# Tuning an antibody Fv against anti-sigma F factor

The target is anti-sigma F factor from Cyanobacteriota, possibly a single domain of it: MLLQKRDIRTQSDPKALNTVLVWFDQFQELSLPHTIWLQCQLALIEGFTNAVRHAHQGLPENTPIDIEVTISQTTVDIYIWDSGPGFDLMAMLARKLRTTNHDSEGGRGLRIIHLIADQMTYQRMADHRNCLHICKHYQSEA

The starting Fv has a heavy chain (HC) and a light chain (LC), each numbered sequentially: VH: EVQLQQSGPELVQPGASVKISCKTSGYTITPHGMHWVKQSHGKSLEWIGGILPQNGLTSYKQSFKDKATLTVDKSSSTAYMELNSLTSEDSAVYYCATQGLQYWGQGTLVTVSA VL: DILLTQSPAILSVSPGERVSFSCRASQSVDYDLHWFQQRINGSPRLLIEYADFLPSGIPSRFSGSGSGTDFTLTINSVESEDIADYYCQQAGSKQITFGSGTKLEIK

This is the structural model for those sequences.
């Protein structure tokens, strides 16, 4: 059952992160466990950073980044669209998880998303944009 | 399979302008950035700028902001770079590249005669 | 401005040898470091993306490693077709920059 769905279009500018975080604050009004909300906020930060720093290399700062957050009774789903060329993010992450547990300088953001997410995908969509999908399962607080 | 076909070599006088074309095939130009790269003889590659074809937004390296103008004609799937006020320092091979820097044109030699 | 320093400028090796190319960034670029090959009279060719991924069609003798500021491209067993210039390219900012290049020669 869908409880809430919100979307925002923002820019490929690191300074736009504050706008995204202020926008995400509206979900505090739901009965999400506080730890789940904080984890999803962190995943959103790292997902936005992926779009700006990794996907939009050499593209204008006003290149759009679309974000959708969908909250159901059992899941939080975060979708982040970028206009980059795409890359095999899941294969890169899998390699980093296998090689060493002390490589803290490279791919830290992706590892953080992986630790938080119950499901994580990065796929070319029908409109030729790439979509990072982050799914977090939760149990509602009674 | 993306192919980028650039216009042929240019021999030009100092102070003139030149417009290089880059036509894409086997791929819709609209969703990905088109980048332009300069390579002077015997030297490294130098990024000039990029354009997002779907809305015409551009980003330039600071040193090329007053030198280069990037445009796209979506109906012909052709990107253009215009270089103005040419000097001998502009003599180089110029490449277009798309899907990041995965697919490259064959290069266009620009020679600015003394 | 992120400066990419490649060393050495020239590598001379025999066929079948293992060779490594160094690229050092003046500040961290995380994993946004790519490697290109350019043969004589050819366009640049993407070899390694995001530090260590091989695009489809790149021979498995090529590999990449590193993160942050120090990156390495390795050819496990050099072949005569590998005679080329090799460039690293950073993309950890909105501006794209290339290293000065390393020329590979076969003895």
């Amino acid at each position: 059952m869908l409880l809430q769905k919100r979307d925002i279009r923002t820019q490929s500018d690191p300074k736009a992160l504050n706008t995204v975080l202020v926008w995400f604050d509206q979900f505090q009004e739901l009965s999400l466990p506080h730890t789940i909300w904080l984890q999803c906020q962190l995943a959103l930060i790292e997902g936005f950073t992926n779009a700006v720093r990794h996907a939009h290399q050499g593209l204008p700062e006003n290149t759009p980044i679309d974000i959708e957050v969908t909250i159901s009774q059992t899941t939080v789903d975060i979708y982040i669209w970028d206009s980059g060329p795409g890359f095999d993010l899941m294969a890169m992450l899998a390699r980093k998880l296998r090689t060493t547990n002390h490589d803290s300088e490279g791919g830290r953001g992706l590892r953080i998303i992986h630790l938080i997410a119950d499901q994580m995908t990065y796929q070319r969509m029908a409109d030729h944009r790439n979509c990072l999908h982050i799914c977090k399962h939760y149990q509602s607080e009674a | 399979e993306v192919q980028l076909q650039q216009s042929g070599p240019e021999l030009v006088q100092p102070g003139a302008s030149v417009k290089i074309s880059c036509k894409t095939s086997g791929y819709t130009i609209t969703p990905h950035g088109m980048h332009w790269v300069k390579q002077s003889h015997g030297k490294s590659l130098e990024w000039i700028g990029g354009i997002l074809p779907q809305n015409g937004l551009t980003s330039y390296k600071q040193s090329f902001k007053d030198k280069a103008t990037l445009t796209v004609d979506k109906s012909s799937s052709t990107a253009y770079m215009e270089l103005n006020s040419l000097t001998s320092e502009d003599s180089a091979v110029y490449y277009c590249a798309t899907q990041g820097l995965q697919y490259w044109g064959q290069g266009t030699l620009v020679t600015v005669s003394a | 401005d992120i400066l990419l320093t490649q060393s050495p400028a020239i590598l001379s090796v025999s066929p079948g040898e293992r060779v490594s190319f160094s690229c050092r960034a003046s500040q961290s670029v995380d994993y946004d470091l790519h490697w290109f090959q350019q043969r004589i009279n050819g366009s640049p060719r993407l070899l390694i993306e995001y530090a260590d991924f091989l695009p489809s069609g790149i021979p498995s003798r090529f590999s990449g490693s590193g993160s942050g500021t120090d990156f390495t491209l390795t050819i496990n067993s050099v072949e005569s077709e590998d005679i080329a210039d090799y460039y690293c390219q950073q993309a950890g900012s909105k501006q794209i920059t290339f290293g000065s290049g390393t020329k590979l020669e076969i003895k």

All structures and binding effects here are model predictions, so experiments might show something different.

## 1. HC G100Y and LC Y31T

Do HC G100Y and LC Y31T leave the antibody binding better or worse than the starting design? Worse, by prediction, so the starting design remains the current lead.

In CDR-L1, LC Y31 hydrogen-bonds to target H54 and nestles against M92, K96, G107 and L110. Threonine only grazes this pocket. The new CDR-H3 tyrosine reaches target A55, Q57 and P85, but apparently cannot make up for the lost ring, and may carry its own cost.

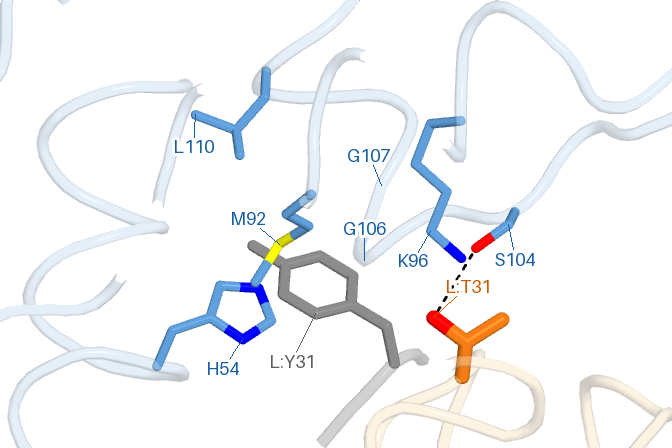
LC Y31T near target H54, M92 and L110, with the old side chain gray, the new one orange and target residues blue. Only one of the repeated predictions is pictured each time, with dashes for its possible hydrogen bonds; the text goes by what most predictions agree on, which may be fewer bonds.

## 2. HC P31T, HC G100S, LC Y50L and LC F53W

Is binding tighter or looser after HC P31T, HC G100S, LC Y50L and LC F53W? It is predicted to be far looser, and the current lead stays.

The mutant has no reliable bound structure, so only the old contacts offer clues. In CDR-L2, LC Y50 lies against target F87 and M92 and hydrogen-bonds to the H54 backbone. A leucine side chain cannot make that bond, though any of the four mutations could be responsible.

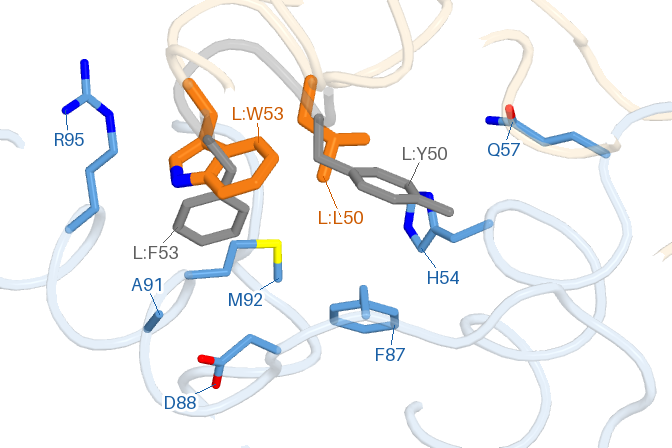
LC Y50L and LC F53W near target H54, F87, A91 and M92.

## 3. HC Q54R and HC N55L

What do HC Q54R and HC N55L do to binding? They strengthen it in the model, and this mutant becomes the current lead.

Both CDR-H2 positions start out contributing little. HC R54 now hydrogen-bonds to target S83, while HC L55 rests on target P64, which asparagine only brushed. Arginine's reach and leucine's match to the nonpolar proline ring plausibly both help.

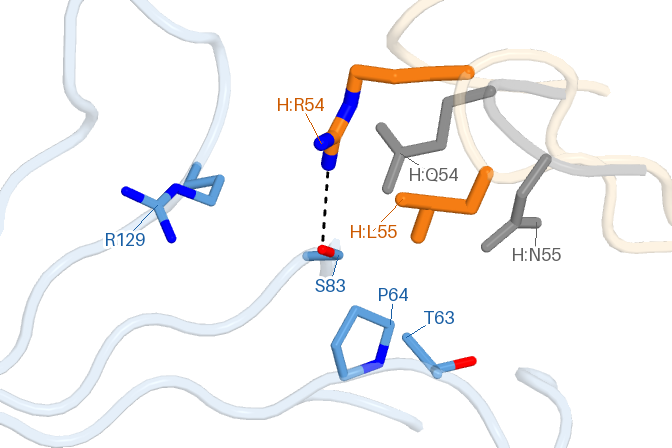
HC Q54R and HC N55L near target P64 and S83.

## 4. HC P31S, LC Y31F, LC F53L and LC A91G

Do HC P31S, LC Y31F, LC F53L and LC A91G make the antibody bind better? Yes, predicted binding goes up, and all four join the current lead.

HC S31 keeps touching target H128 and adds a backbone hydrogen bond to R124. LC F31 gives up the bond to target H54 but still fills the largely nonpolar pocket. LC L53 settles against target D88, A91 and M92, where phenylalanine made little contact. LC G91 eases away from target Q57. No single mutation can take the credit.

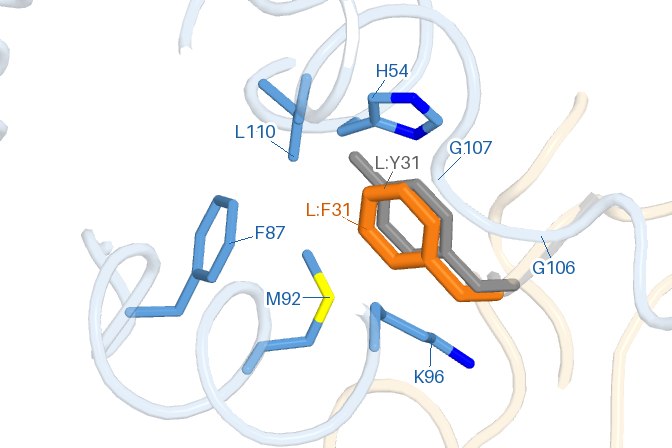
LC Y31F among target H54, F87, M92 and L110.

## 5. HC S31N, HC L57K, HC S59D and LC F31L

Is the mutant with HC S31N, HC L57K, HC S59D and LC F31L a better binder than the current lead? No, it is expected to be much poorer, and it is dropped.

Its position on the target is uncertain. In the current lead, HC L57 and HC S59 cover target P60, a nonpolar surface that probably suits charged replacements badly. Removing the LC F31 ring from its pocket may add to the damage.

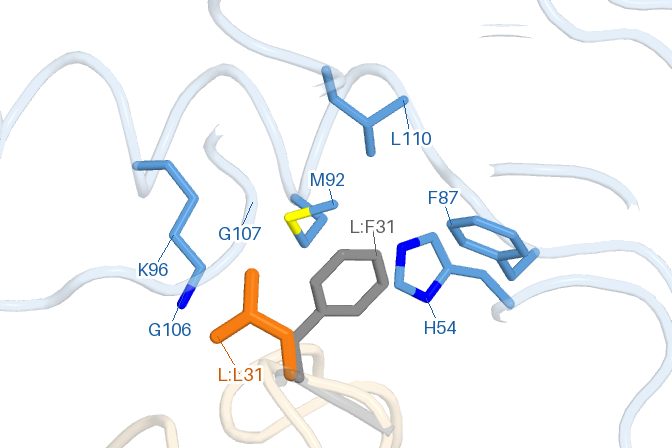
LC F31L, overlaid on the earlier design's pose, near target H54, F87, M92 and L110.

## 6. HC L55D and HC L57A

Would HC L55D and HC L57A be worth keeping? No, computed binding declines sharply, so both leucines stay.

These CDR-H2 residues cover target P60, N62, T63 and P64. No dependable complex emerges for the mutant, but a charge beside one proline and a shortened side chain beside the other would likely undo that hydrophobic contact.

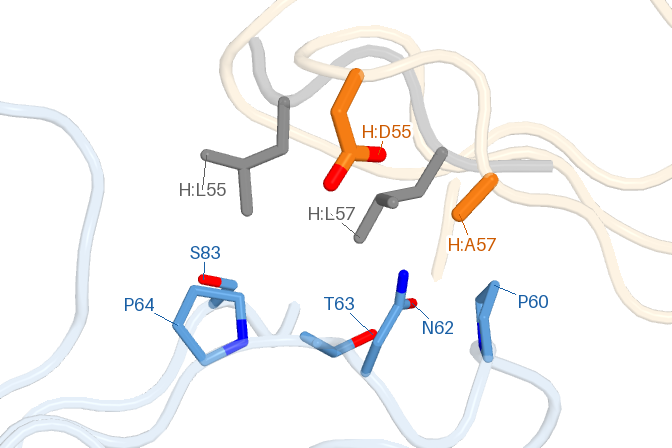
HC L55D and HC L57A near target P60, N62, T63 and P64.

## 7. LC G92R and LC K94L

Do LC G92R and LC K94L leave binding better or worse than in the current lead? Far worse, the model says, and neither is kept.

In CDR-L3, LC R92 puts a positive charge against target R53, which glycine only skimmed. LC L94 still touches target E61 but loses lysine's salt bridge. Both changes look electrostatically unfavorable.

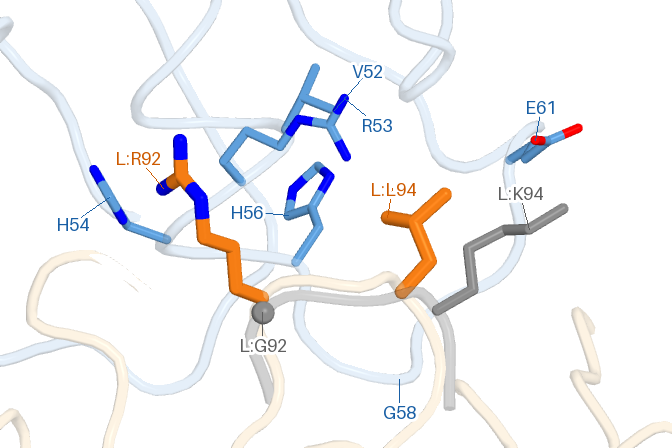
LC G92R and LC K94L near target R53 and E61.

## 8. HC S31T, LC D32Q, LC H34S and LC L53Y

Tighter or looser binding after HC S31T, LC D32Q, LC H34S and LC L53Y? Much looser in the prediction, so the current lead stands.

Before the change, LC D32 hydrogen-bonds to target H54 and Q57, and LC H34 also bonds to that glutamine. Altering both side-chain lengths may break this CDR-L1 network, although the mutant cannot be placed reliably enough to tell.

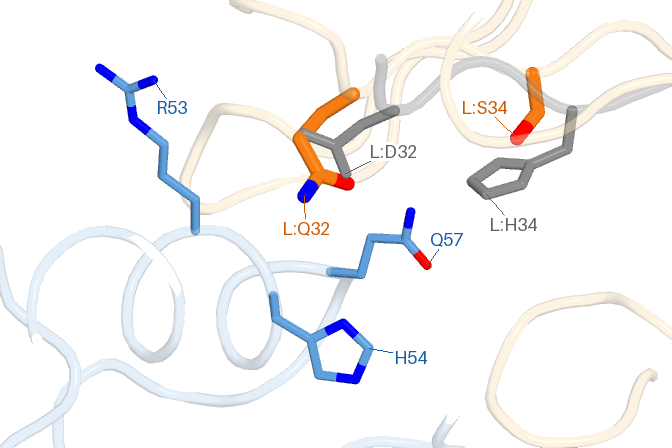
LC D32Q and LC H34S near target R53, H54 and Q57.

## 9. HC S59N and LC D32Y

What happens to binding with HC S59N and LC D32Y? Nothing notable; predicted binding holds steady, and the current lead is unchanged.

HC N59 keeps the contact with target P60 and adds a hydrogen bond to the G58 backbone. LC Y32 trades aspartate's bonds to target H54 and Q57 for one to N50. Elsewhere, HC H32 loses its bond to target R124. Gains and losses seem to cancel.

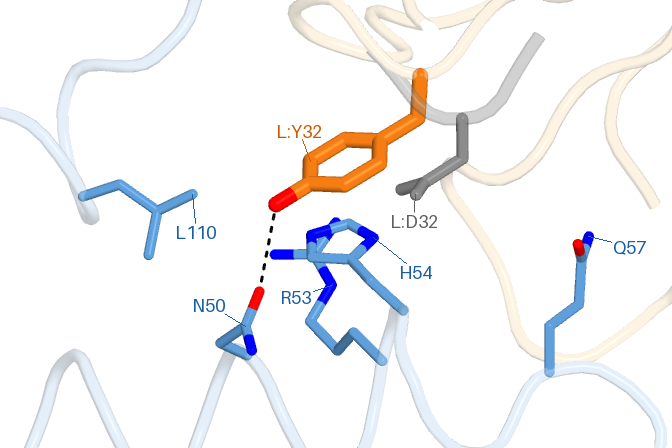
LC D32Y near target N50, H54 and Q57.

## 10. HC S31R and HC G100T

Do HC S31R and HC G100T improve binding? No, modelled binding is far worse, and both are discarded.

In CDR-H1, HC R31 hydrogen-bonds to target H128 but gives up the backbone bond to R124. HC T100 presses on target P85, while HC Q99 and LC Y50 lose their bonds to the target backbone. Bulk in place of glycine may nudge the surfaces out of register.

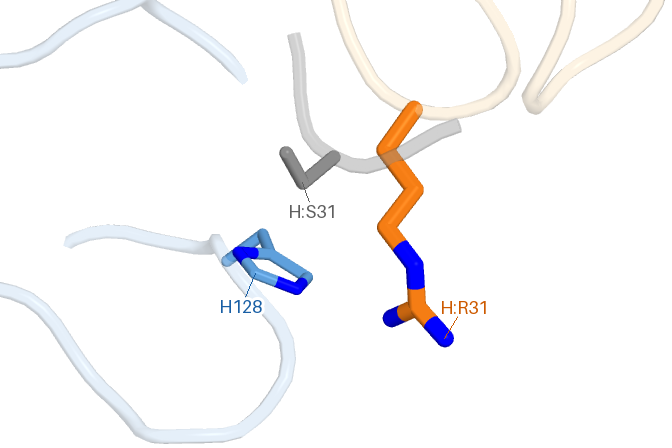
HC S31R beside target H128.

## 11. HC G100D, LC L53M, LC G91R and LC G92R

Does the mutant carrying HC G100D, LC L53M, LC G91R and LC G92R outperform the current lead? No, it is predicted to be a far poorer binder and is set aside.

LC R92 again faces the like charge of target R53. LC R91 leans on target Q57, which loses its bond to LC H34. HC D100 meets target P85, and LC M53 lacks leucine's contact with target D88. Repulsion and crowding at the former glycines are plausible causes.

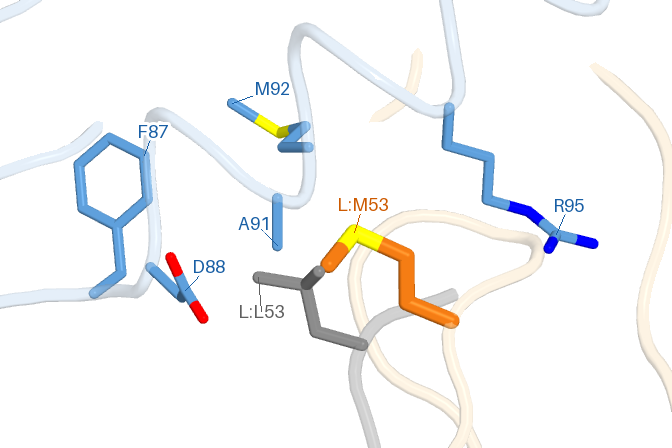
LC L53M near target D88, A91 and M92.

## 12. LC V29L and LC G92E

Are LC V29L and LC G92E worth adopting? Yes, computed binding improves, and both enter the current lead.

LC E92 forms a salt bridge with target R53, which LC L29 now lightly touches. New hydrogen bonds link the LC S28 backbone to target R53 and the LC G91 backbone to target G58. Since both mutants with LC R92 fare badly, charge matching is a likely explanation, though the leucine may contribute.

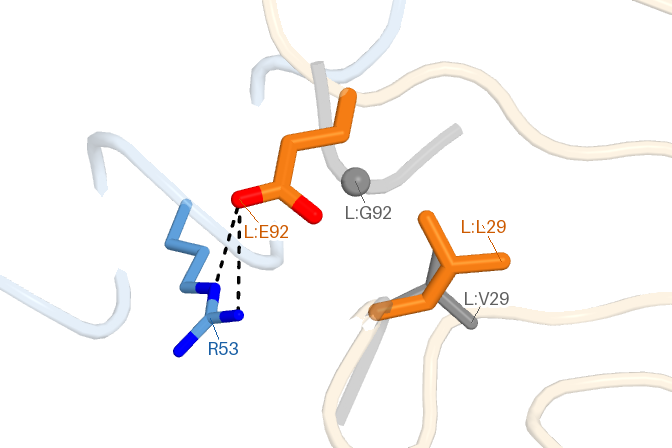
LC V29L and LC G92E beside target R53.

## 13. HC L55F and LC G91K

Is binding better or worse with HC L55F and LC G91K? It is expected to be much worse, so the current lead holds.

The model finds no trustworthy arrangement for this mutant. LC G91 sits close enough for backbone hydrogen bonds to target Q57 and G58, probably leaving little room for lysine. Phenylalanine might also fit target P64 less well than leucine does.

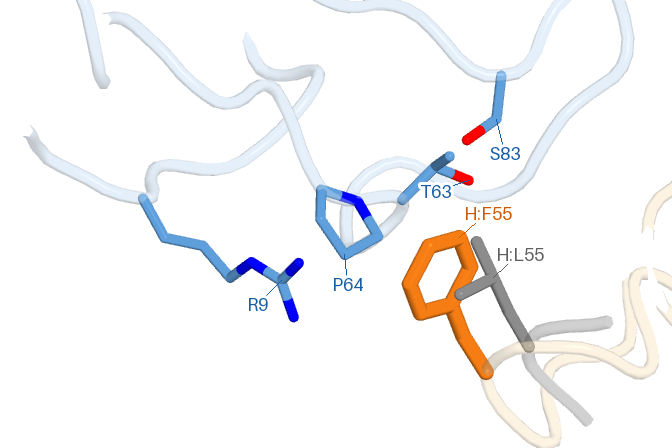
HC L55F near target T63, P64 and S83.

## 14. HC T28S and LC S93G

Does binding tighten or loosen after HC T28S and LC S93G? Neither, really; the prediction is about the same, and they are not carried forward.

These CDR-H1 and CDR-L3 positions make no lasting contact with the target before or after, which probably explains their tolerance.

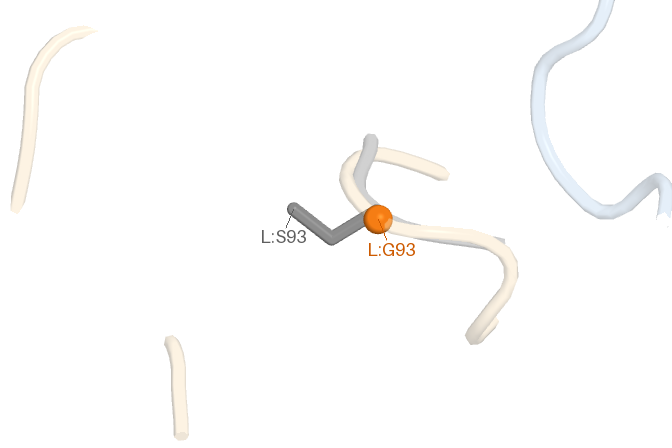
LC S93G, with no target residue near enough to draw.

## 15. HC L52M and LC G91K

What do HC L52M and LC G91K do to binding? They weaken it greatly in the model, and both are dropped.

In CDR-H2, HC M52 reaches target L59, whereas leucine only grazed target S83. LC K91 lies against target Q57 but loses both of glycine's backbone hydrogen bonds. Every mutant with a long, positive side chain here does badly, which suggests a poor fit, although none tests it alone.

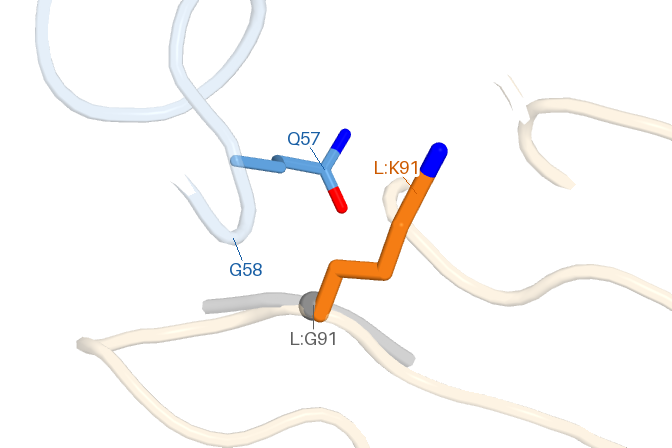
LC G91K beside target Q57 and G58.

## 16. LC L29N and LC L53A

Do LC L29N and LC L53A make the antibody bind better? No, predicted binding is worse, and the current lead remains.

LC A53 seems too short to keep leucine's contacts with target D88 and M92. LC N29 still brushes target R53, but that arginine loses its bond to LC S28 and its close fit against LC E92. Gains elsewhere, including a salt bridge from LC D52 to target K96, apparently fall short.

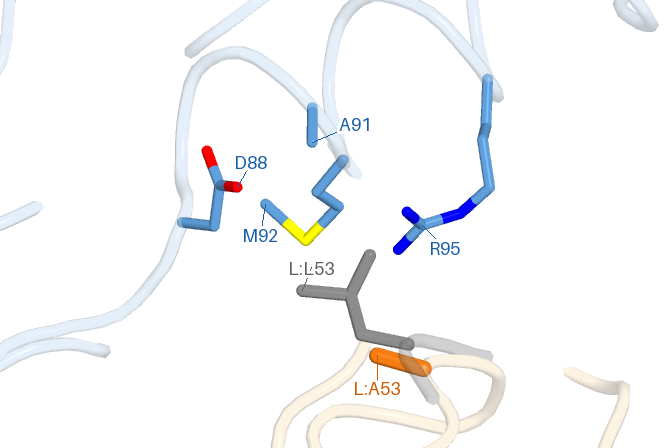
LC L53A near target D88, A91, M92 and R95.

## What this target wants from a binder

The best design is mutant 12, predicted to bind far better than the start. It carries HC P31S, Q54R and N55L together with LC V29L, Y31F, F53L, A91G and G92E.

Its sequence is: VH: EVQLQQSGPELVQPGASVKISCKTSGYTITSHGMHWVKQSHGKSLEWIGGILPRLGLTSYKQSFKDKATLTVDKSSSTAYMELNSLTSEDSAVYYCATQGLQYWGQGTLVTVSA VL: DILLTQSPAILSVSPGERVSFSCRASQSLDFDLHWFQQRINGSPRLLIEYADLLPSGIPSRFSGSGSGTDFTLTINSVESEDIADYYCQQGESKQITFGSGTKLEIK

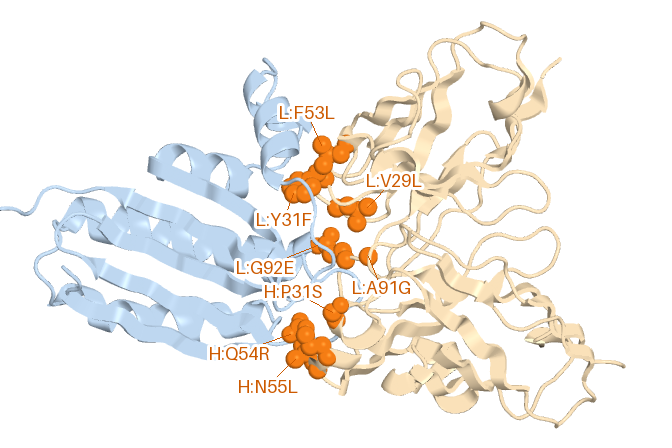
The whole final complex, with the target pale blue, the binder pale orange and side chains that differ from the start as orange spheres.

On the light chain, the predictions favor an aromatic ring at LC 31 against target H54, M92 and L110, tyrosine at LC 50 beside target F87, and leucine at LC 53 against target M92. They also favor hydrogen-bonding partners for target Q57 at LC 32 and LC 34, although LC D32Y is tolerated alongside HC S59N. CDR-L3 does best with glycine at LC 91, glutamate at LC 92 facing target R53, and lysine at LC 94 near target E61.

On the heavy chain, they favor leucines at HC 55 and HC 57 over target P64 and P60, arginine at HC 54 reaching target S83, serine at HC 31 beside target H128, and glycine at HC 100.

They disfavor positive charge near target R53, charged residues over those two prolines, bulk at LC 91 or HC 100, and loss of the LC 31 ring. Because every mutant combines mutations, each single-position preference remains an inference.